# A helical minibinder for a Lacrimispora sigma factor

The target is a sigma-70 family RNA polymerase sigma factor from Lacrimispora, or possibly one domain of it. The site lies on helices near the C-terminal end of the sequence, where nonpolar side chains sit among charged ones.

Target sequence: MKYHKLQPLNDQEKKYAEEHHGLVYHYLHKYGYSIEEYYDIAIFGYLKAVQLYHRREDLRNKFQFSTIGCLWMKSEIKDYFRAQNRQKRKSEETVISLDAKYFEREGLYNIIGGKSAEVDVLENLLLETVLDNLPDRQRKIAFLKIKGYSDKEICSMIEISSSTCYLEMKKIKVIVKELMFG

Starting minibinder: MKRKKKMKKIKIFIKYFEKVVKKQKGKNRQFAKLALKVLKKIKKHRKREFSPSLYFLIFLLSSAAPDFQ

Folding the sequences together gives this model.
Amino acid sequence: MKYHKLQPLNDQEKKYAEEHHGLVYHYLHKYGYSIEEYYDIAIFGYLKAVQLYHRREDLRNKFQFSTIGCLWMKSEIKDYFRAQNRQKRKSEETVISLDAKYFEREGLYNIIGGKSAEVDVLENLLLETVLDNLPDRQRKIAFLKIKGYSDKEICSMIEISSSTCYLEMKKIKVIVKELMFG
Amino acid sequence: MKRKKKMKKIKIFIKYFEKVVKKQKGKNRQFAKLALKVLKKIKKHRKREFSPSLYFLIFLLSSAAPDFQ
């Protein structure tokens, strides 16, 4: 992409940035960056992406916002490591490979919802972290629970017994414990 | 109301997960910190309606807090 210098955001861009702010946390978590250390770096790229997305109709017609957002946050973090290049960091090739994989998963962020107060954003990030660690059947069960379906409805929708659903829910709990304690 | 009881649970979880964050490292610490941030924000926004996703999240976090099993 062409270099883009951040300008003052208009009111529509500000509202959009607030609604989709969770993409910043999602990106940092997905690629293993400490939120505390890298948020201030990534937010700059995120805001550039919000502005670019709203000012370039050709990009809106071709790409999802999360695609542009992740590309620009990657660029900011890459530039940060270039500034640190005096210490010879060589992780750029790995980040490029993960970007392709990330673009394929942008739909999950949209499904979980990235438009709300920061509280909703953090909730969605936590839930996505759990979902990413679940096998397929457990992920389906968890997703339907997030949408508010009852255990009975879930069993009918994915064609499992109530005892199977109960056992899968217990396995989900074990995985959450492993995320917390290892 | 049930919301009042859930807020009391959230306060207890905050205290527990503050200790967990101090003990954990790496990915486990990042997950615990994220859980703690979520719980603190929920406590700050007391009038907020609890969504199905939030109830499920509290259910999952309760399994990680041994005192509530």
């Amino acid at each position: 992409m062409k270099y883009h210098k951040l300008q003052p955001l208009n009111d529509q861009e500000k509202k959009y940035a607030e609604e989709h702010h969770g993409l910043v946390y999602h990106y940092l978590h997905k690629y293993g960056y400490s939120i505390e250390e890298y948020y201030d770096i990534a937010i700059f790229g995120y805001l550039k992406a919000v502005q670019l997305y709203h000012r370039r109709e050709d990009l809106r017609n071709k790409f999802q916002f999360s695609t542009i957002g992740c590309l620009w946050m990657k660029s900011e973090i890459k530039d940060y490591f270039r500034a640190q290049n005096r210490q010879k960091r060589k992780s750029e090739e790995t980040v490029i490979s993960l970007d392709a994989k990330y673009f394929e998963r942008e739909g999950l962020y949209n499904i979980i919802g990235g438009k709300s107060a920061e509280v909703d954003v953090l909730e969605n990030l936590l839930l996505e972290t759990v979902l990413d660690n679940l096998p397929d059947r457990q992920r389906k069960i968890a997703f339907l629970k997030i949408k508010g379906y009852s255990d009975k409805e879930i069993c009918s929708m994915i064609e499992i017994s109530s005892s199977t659903c109960y056992l899968e829910m217990k396995k989900i709990k074990v995985i959450v414990k492993e995320l917390m304690f290892g | 109301m049930k919301r009042k009881k859930k807020m009391k649970k959230i306060k207890i979880f905050i205290k527990y997960f503050e200790k967990v964050v101090k003990k954990q490292k790496g990915k486990n610490r990042q997950f615990a910190k994220l859980a703690l941030k979520v719980l603190k924000k929920i406590k700050k926004h007391r009038k907020r309606e609890f969504s199905p996703s939030l109830y499920f999240l509290i259910f999952l976090l309760s399994s990680a807090a041994p005192d509530f099993q």

All structures and outcomes here are computed predictions rather than measurements, and real binding may differ. The binder has 69 residues, so every residue numbered above 100 belongs to the target. Each variant is made from the best design so far, called the parent, and its substitutions carry forward only if it improves on that parent.

## The nonpolar faces of helices 2 and 3

A32W+A35S+V38F+F56M changes two alanines that graze target Met180, along with Val38, which rests on Leu122, Glu123 and Leu126, and Phe56, which lies against Ala142, Lys145, Ile146 and Met169. Set against the target, this variant shows a large predicted loss in affinity. No reliable bound arrangement emerges. The added bulk may crowd helix 2, but no single substitution can be blamed.

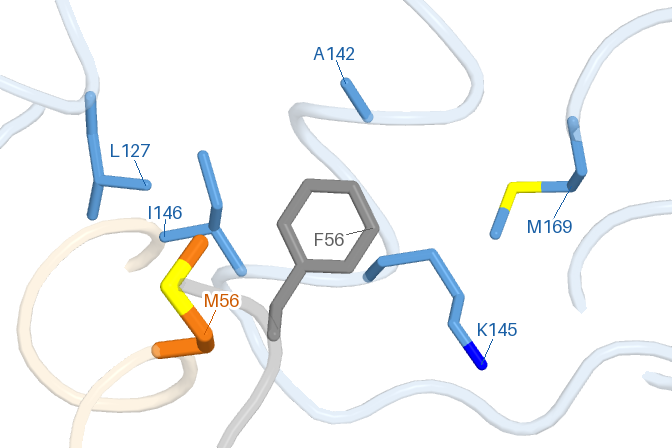
F56M overlaid on the parent's pose near target Ala142, Ile146 and Met169, with the old side chain gray, the new one orange and target residues blue. Throughout, dashed lines are the polar contacts of just the one model drawn; some don't hold up in repeat predictions, and the text doesn't count them.

V20T+L57I+L60W alters Val20, which touches target Met180 and Phe181; Leu57, which meets Glu123, Leu126 and Leu127; and Leu60, which sits on Val130 and Val176. The computed consequence for complex formation is a large loss. The binder cannot be placed with confidence, perhaps because these close contacts tolerate little change in shape.

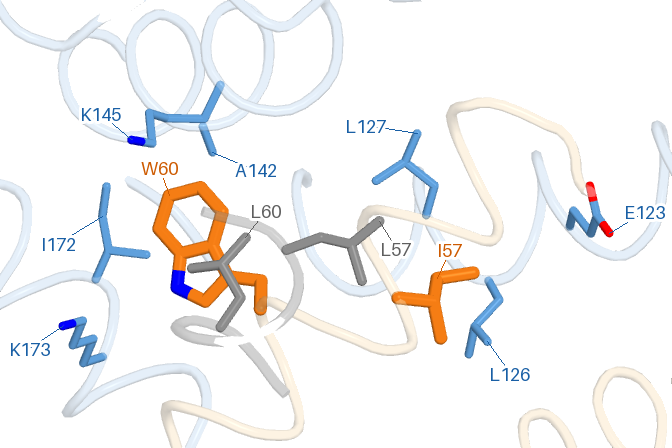
L60W and L57I among target Glu123, Leu126, Leu127 and Lys173.

F17W+I42E+F56P+L60N replaces Phe17, on target Met180, and Ile42, just within reach of Val119 and Glu123, together with the helix 3 contacts Phe56 and Leu60. This variant is expected to bind far less tightly than the parent. Its position on the target is again uncertain. Proline can disrupt a helix and asparagine is a poor partner for valines, so either could contribute.

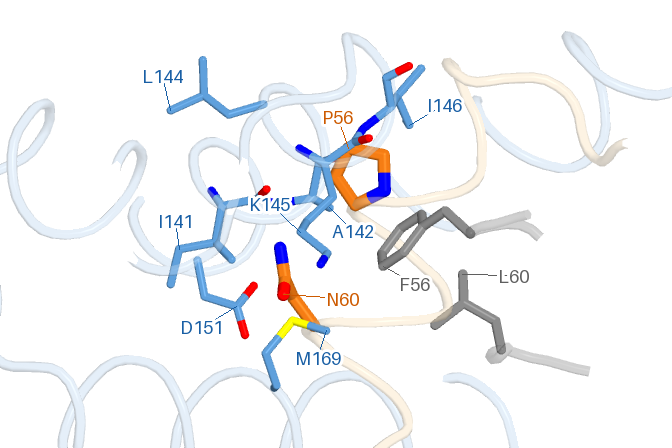
F56P and L60N overlaid on the parent's pose near target Ala142, Lys145, Ile146 and Met169.

F56W enlarges only the ring facing target Ala142, Lys145, Ile146 and Met169. The variant shows a predicted loss in affinity. Tryptophan keeps all four partners and binder Ala64 gains Lys177, but His45 leaves Val119 and Arg48 loses its salt bridge to Glu123. The larger ring may fit at the expense of contacts elsewhere.

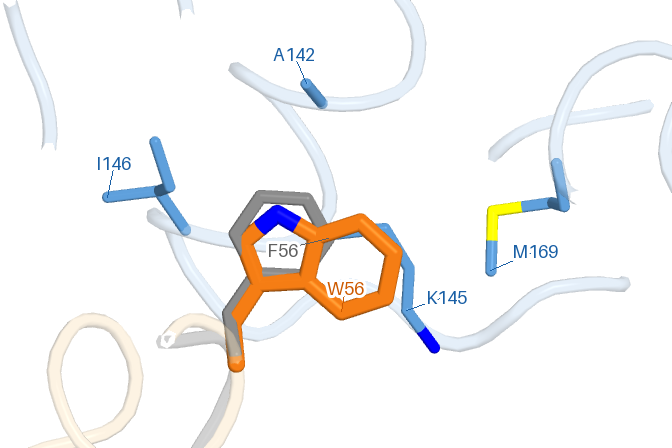
F56W beside target Ala142, Lys145, Ile146 and Met169, with the parent overlaid on the new pose.

F31T replaces a ring that reaches target Leu126, Thr129, Val130, Val176, Leu179 and Met180. The modelled consequence for complex formation is a loss. Threonine retains only Leu179 and Met180, and binder Val20 and Gln24 leave Phe181 as Phe17 and Leu61 reach it. A short side chain probably cannot span the two target helices that phenylalanine bridges.

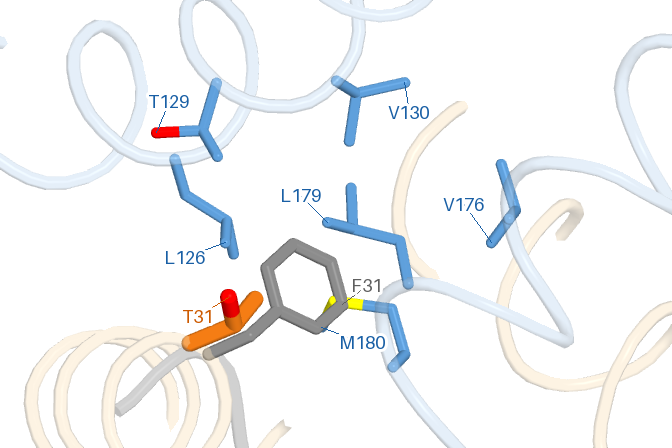
F31T among target Leu126, Thr129, Val130, Val176, Leu179 and Met180.

## The edges near target Val119 and Phe181

K41H changes a lysine that forms a salt bridge with target Glu118 and leans on Val119 and Leu122. Taken alone, it is predicted to leave binding about as tight as the parent's, and it is not kept. Histidine touches the same residues without the salt bridge, suggesting that this charge pair adds little.

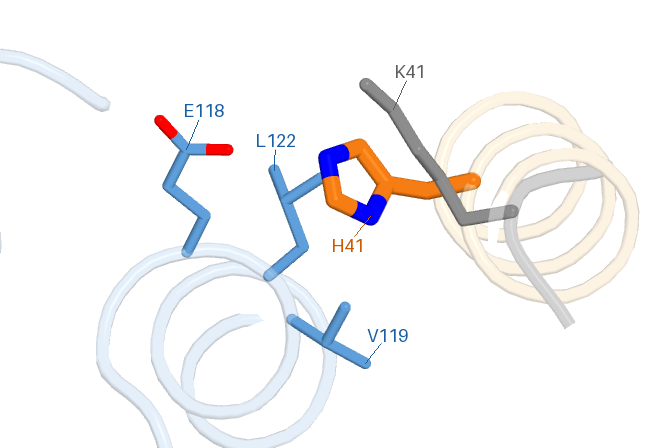
K41H beside target Glu118, Val119 and Leu122.

Q24K+H45Y+L54M involves Gln24 on target Phe181, His45 on Val119, and Leu54, which skims Glu123. Against the target, the variant shows a large predicted loss in affinity. Lys24 hydrogen-bonds to the Phe181 backbone, Tyr45 meets Val119 and Met54 meets Glu123. However, binder Val20 loses Met180 and Phe181, and Asn28 loses Met180. The new hydrogen bonds here and elsewhere may not repay that lost packing.

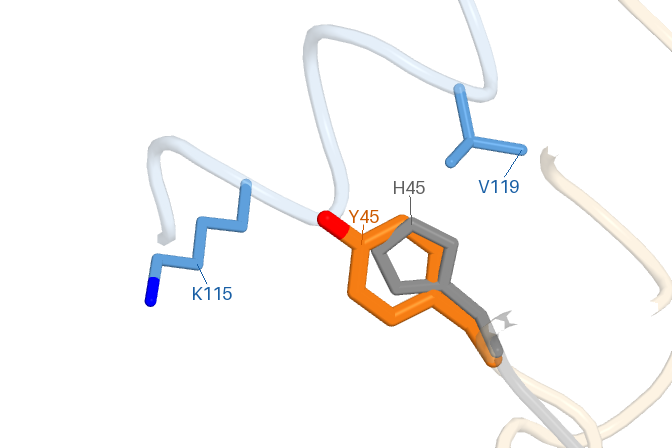
H45Y near target Lys115 and Val119, with the parent overlaid on the new pose.

K37Q removes the charge from a residue that only brushes target Leu122. The computed consequence for complex formation is a gain, and this variant becomes the parent. Glutamine touches Leu122 just as lightly, so the contacts do not explain the improvement.

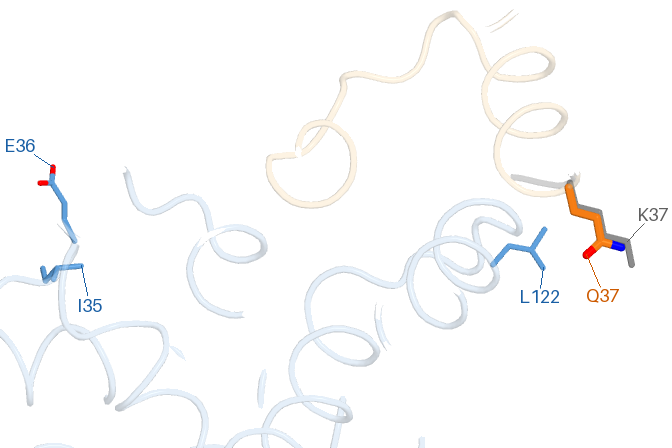
K37Q near target Leu122.

Y16H+H45Y+S63A changes Tyr16 on target Phe181, His45, now only grazing Val119, and Ser63 on Lys173. The prediction is that this variant may well bind more tightly than the parent, and all three substitutions carry forward. His16 makes faint contact with Phe181, Tyr45 has no consistent partner, and Ala63 stays on Lys173. The contacts offer no clear reason, though alanine's preference for helices could steady helix 3.

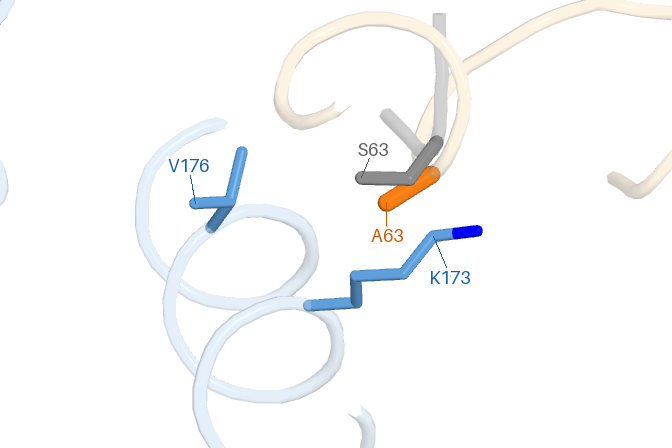
S63A beside target Lys173 and Val176.

## The central contacts and their neighbors

A32P+I42A+R48S+F56Y alters Ala32 and Ile42, which lightly touch target Met180 and Glu123 respectively; Arg48, now without a stable partner; and Phe56, against Ala142, Lys145, Ile146 and Met169. The variant shows a large predicted drop in affinity. Tyr56 lacks the Met169 contact, Pro32 grazes Leu179, and binder Asn28 loses its hold on Leu179, Met180 and Phe181. Proline may distort helix 2 near Asn28, although its effect is not isolated.

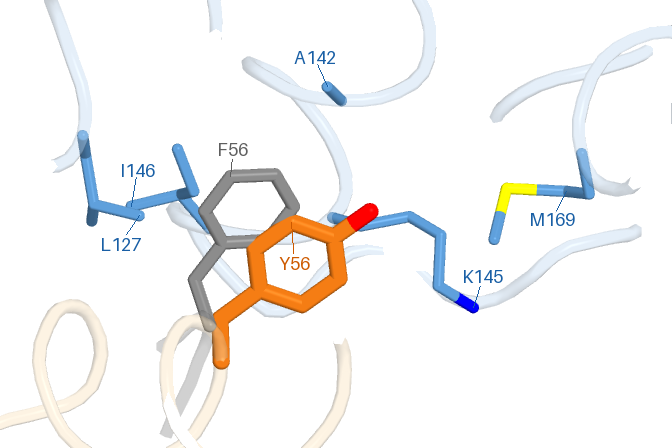
F56Y among target Leu127, Ala142, Lys145, Ile146 and Met169.

A32S+L34F+K47Y changes Ala32 near target Met180, Leu34 on Leu125 and Leu126, and Lys47, a loop residue with no lasting contact. For complex formation, the modelled result is a large loss. Ser32 hydrogen-bonds to the Met180 backbone, Phe34 adds Leu122 and Tyr47 reaches Val119, yet binder Val20 leaves Met180 and Leu57 leaves Glu123. The new contacts may come at the cost of a better overall fit.

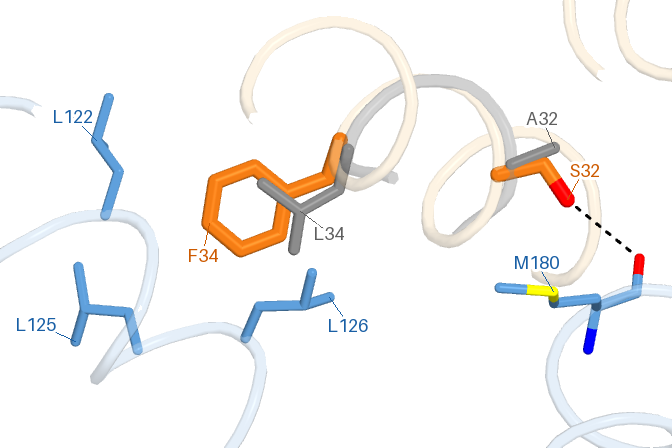
L34F and A32S near target Leu122, Leu125, Leu126 and Met180, with the parent overlaid on the new pose.

A63F puts a ring where a methyl group meets target Lys173. Taken alone, it is expected to make binding far weaker than the parent's. Phe63 still touches Lys173, but the binder shifts: Phe13 and His16 engage the Met180 and Phe181 patch while Val20 and Asn28 lose contacts there. Since serine and alanine both fit at position 63, bulk is the likely problem.

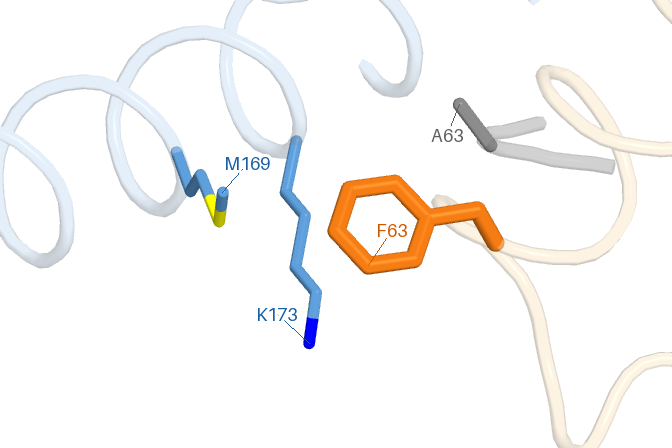
A63F near target Met169 and Lys173, with the parent overlaid on the new pose.

F17M+K47E+F59Y replaces Phe17 on target Met180, the unengaged Lys47, and Phe59 on Met169 and Lys173. This variant shows a large computed loss in affinity. Met17 and Tyr59 keep the same partners and Glu47 finds none, while binder Leu60 loses Val130. Central packing may loosen, but the contacts hardly account for so large an effect.

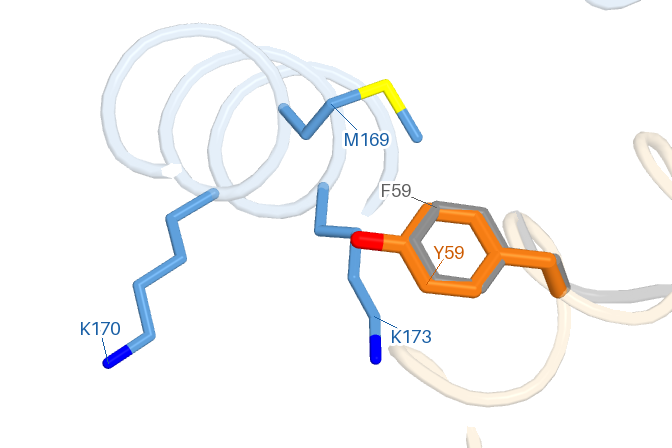
F59Y beside target Met169, Lys170 and Lys173.

F31V+A32V+K47V+P52Q changes the helix-bridging Phe31, Ala32 near target Met180, the free Lys47, and Pro52 on Gly148. The predicted consequence for complex formation is a large loss. Val31 reaches only Leu179, while Val32 meets Met180 and Gln52 stays on Gly148. Binder Val20, Asn28 and Leu60 also lose contacts. As with F31T, removing the ring probably matters, though the other substitutions may add to the cost.

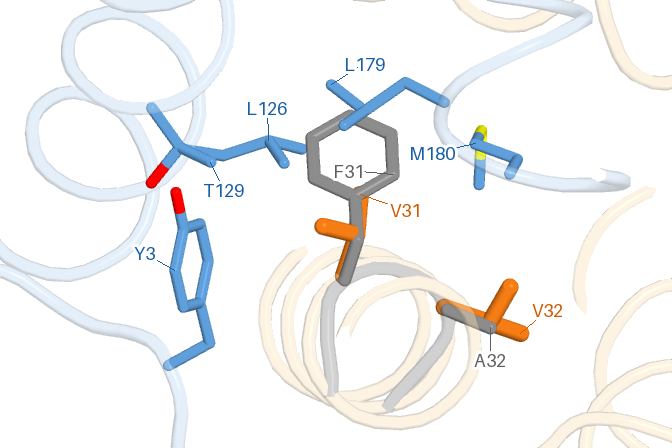
F31V and A32V near target Leu126, Thr129, Leu179 and Met180, with the parent overlaid on the new pose.

L34A shortens the side chain lying across target Leu125 and Leu126. On its own, it is predicted to make the binder hold less tightly than the parent. Alanine only skims Leu126, and binder Lys47 and Leu54 pick up Glu123. Those additions apparently cannot replace the snug fit of leucine against leucine.

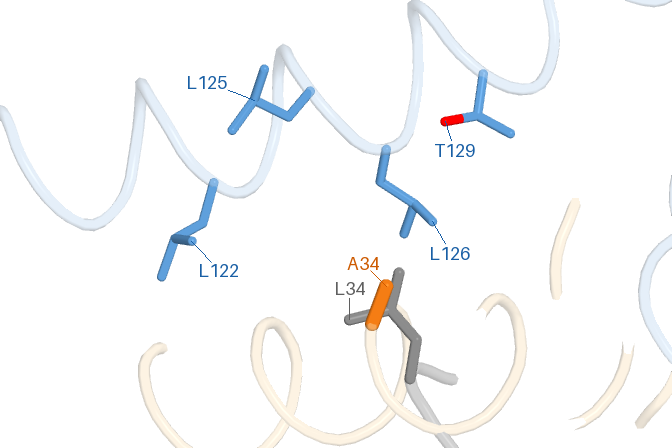
L34A beside target Leu122, Leu125, Leu126 and Thr129.

## Around target Glu123 and the Gly148 loop

A35S+V38T+K41A+S53K alters Ala35, grazing target Leu126 and Met180; Val38, on Leu122, Glu123 and Leu126; Lys41, now hydrogen-bonded to the Val119 backbone; and Ser53, which touches Ile146 and shares a backbone hydrogen bond with it. Against the target, the variant shows a predicted gain in affinity, and it becomes the parent.

Lys53 forms a salt bridge with Glu123, hydrogen-bonds to Asn124 and lies along Leu127 and Ile146. Thr38, similar in shape to valine, keeps the old partners and adds a hydrogen bond to the Leu122 backbone. Ser35 remains a light contact and Ala41 touches Val119. Elsewhere, binder Arg46 pairs with Asp120 and Phe56 loses Met169. Better pairing with this acidic helix is a plausible reason, but the credit belongs to the set.

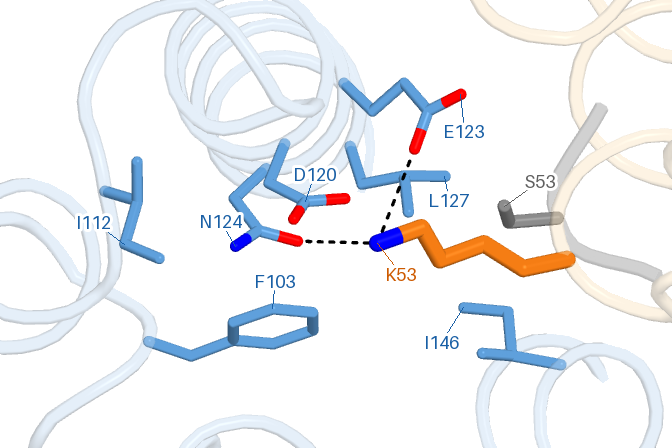
S53K among target Asp120, Glu123, Asn124, Leu127 and Ile146.

P52N+L54M+L61I changes Pro52 on target Lys147 and Gly148, Leu54, which has no regular partner, and Leu61 on Leu126. The computed consequence for complex formation is a large loss. Asn52 meets Ile146 and Gly148, Met54 and Ile61 make only glancing contacts, and binder Arg46 and Lys53 both lose salt bridges to Glu123. The substitutions may reposition the start of helix 3 and separate those charges.

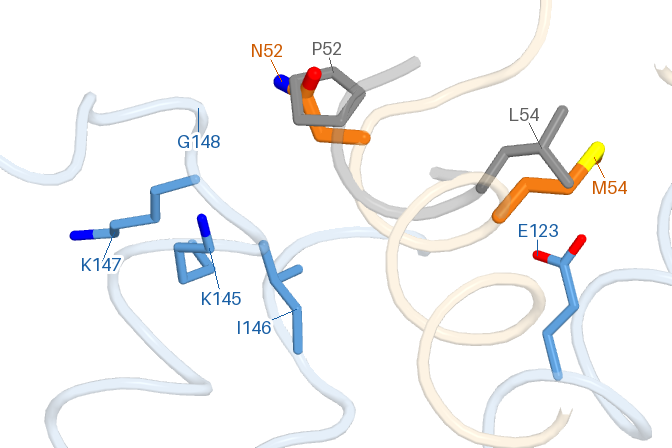
P52N and L54M near target Glu123, Ile146, Lys147 and Gly148.

## The whole interface

The best design carries Y16H+A35S+K37Q+V38T+K41A+H45Y+S53K+S63A. It is predicted to bind far better than the starting design, and its interface is modelled with confidence.

Final sequence: MKRKKKMKKIKIFIKHFEKVVKKQKGKNRQFAKLSLQTLKAIKKYRKREFSPKLYFLIFLLSAAAPDFQ

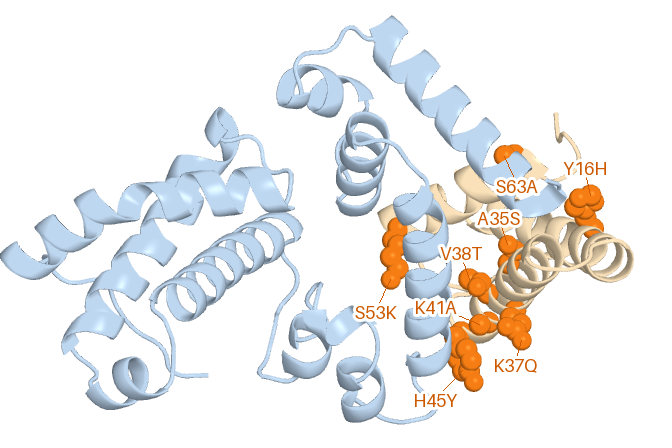
The final complex, with the target pale blue, the binder pale orange and side chains that differ from the start as orange spheres.

The predictions favor a nonpolar center with closely matched side chains. Single substitutions support binder Phe31 as the bridge between target helices, Leu34 against Leu125 and Leu126, phenylalanine over tryptophan at position 56, and a small residue at 63. Leu57, Phe59 and Leu60 complete this surface, while Phe17, Val20, Asn28 and Ala64 cover the target's Met180 and Phe181 patch, though none of these is tested alone.

Along the target's acidic helix, the favored design places positive side chains, Arg46 and Lys53, near Asp120 and Glu123, and a small hydrogen-bond donor, Thr38, at the Leu122 backbone. Positive charge is not needed everywhere: glutamine is preferred to lysine at binder position 37, and position 41 can do without its lysine.

The predictions argue against shrinking positions 31 or 34 and against enlarging 56 or 63. Less directly, they discourage proline within the contact helices and changes that pull Val20 away from target Met180, even when new hydrogen bonds appear in exchange.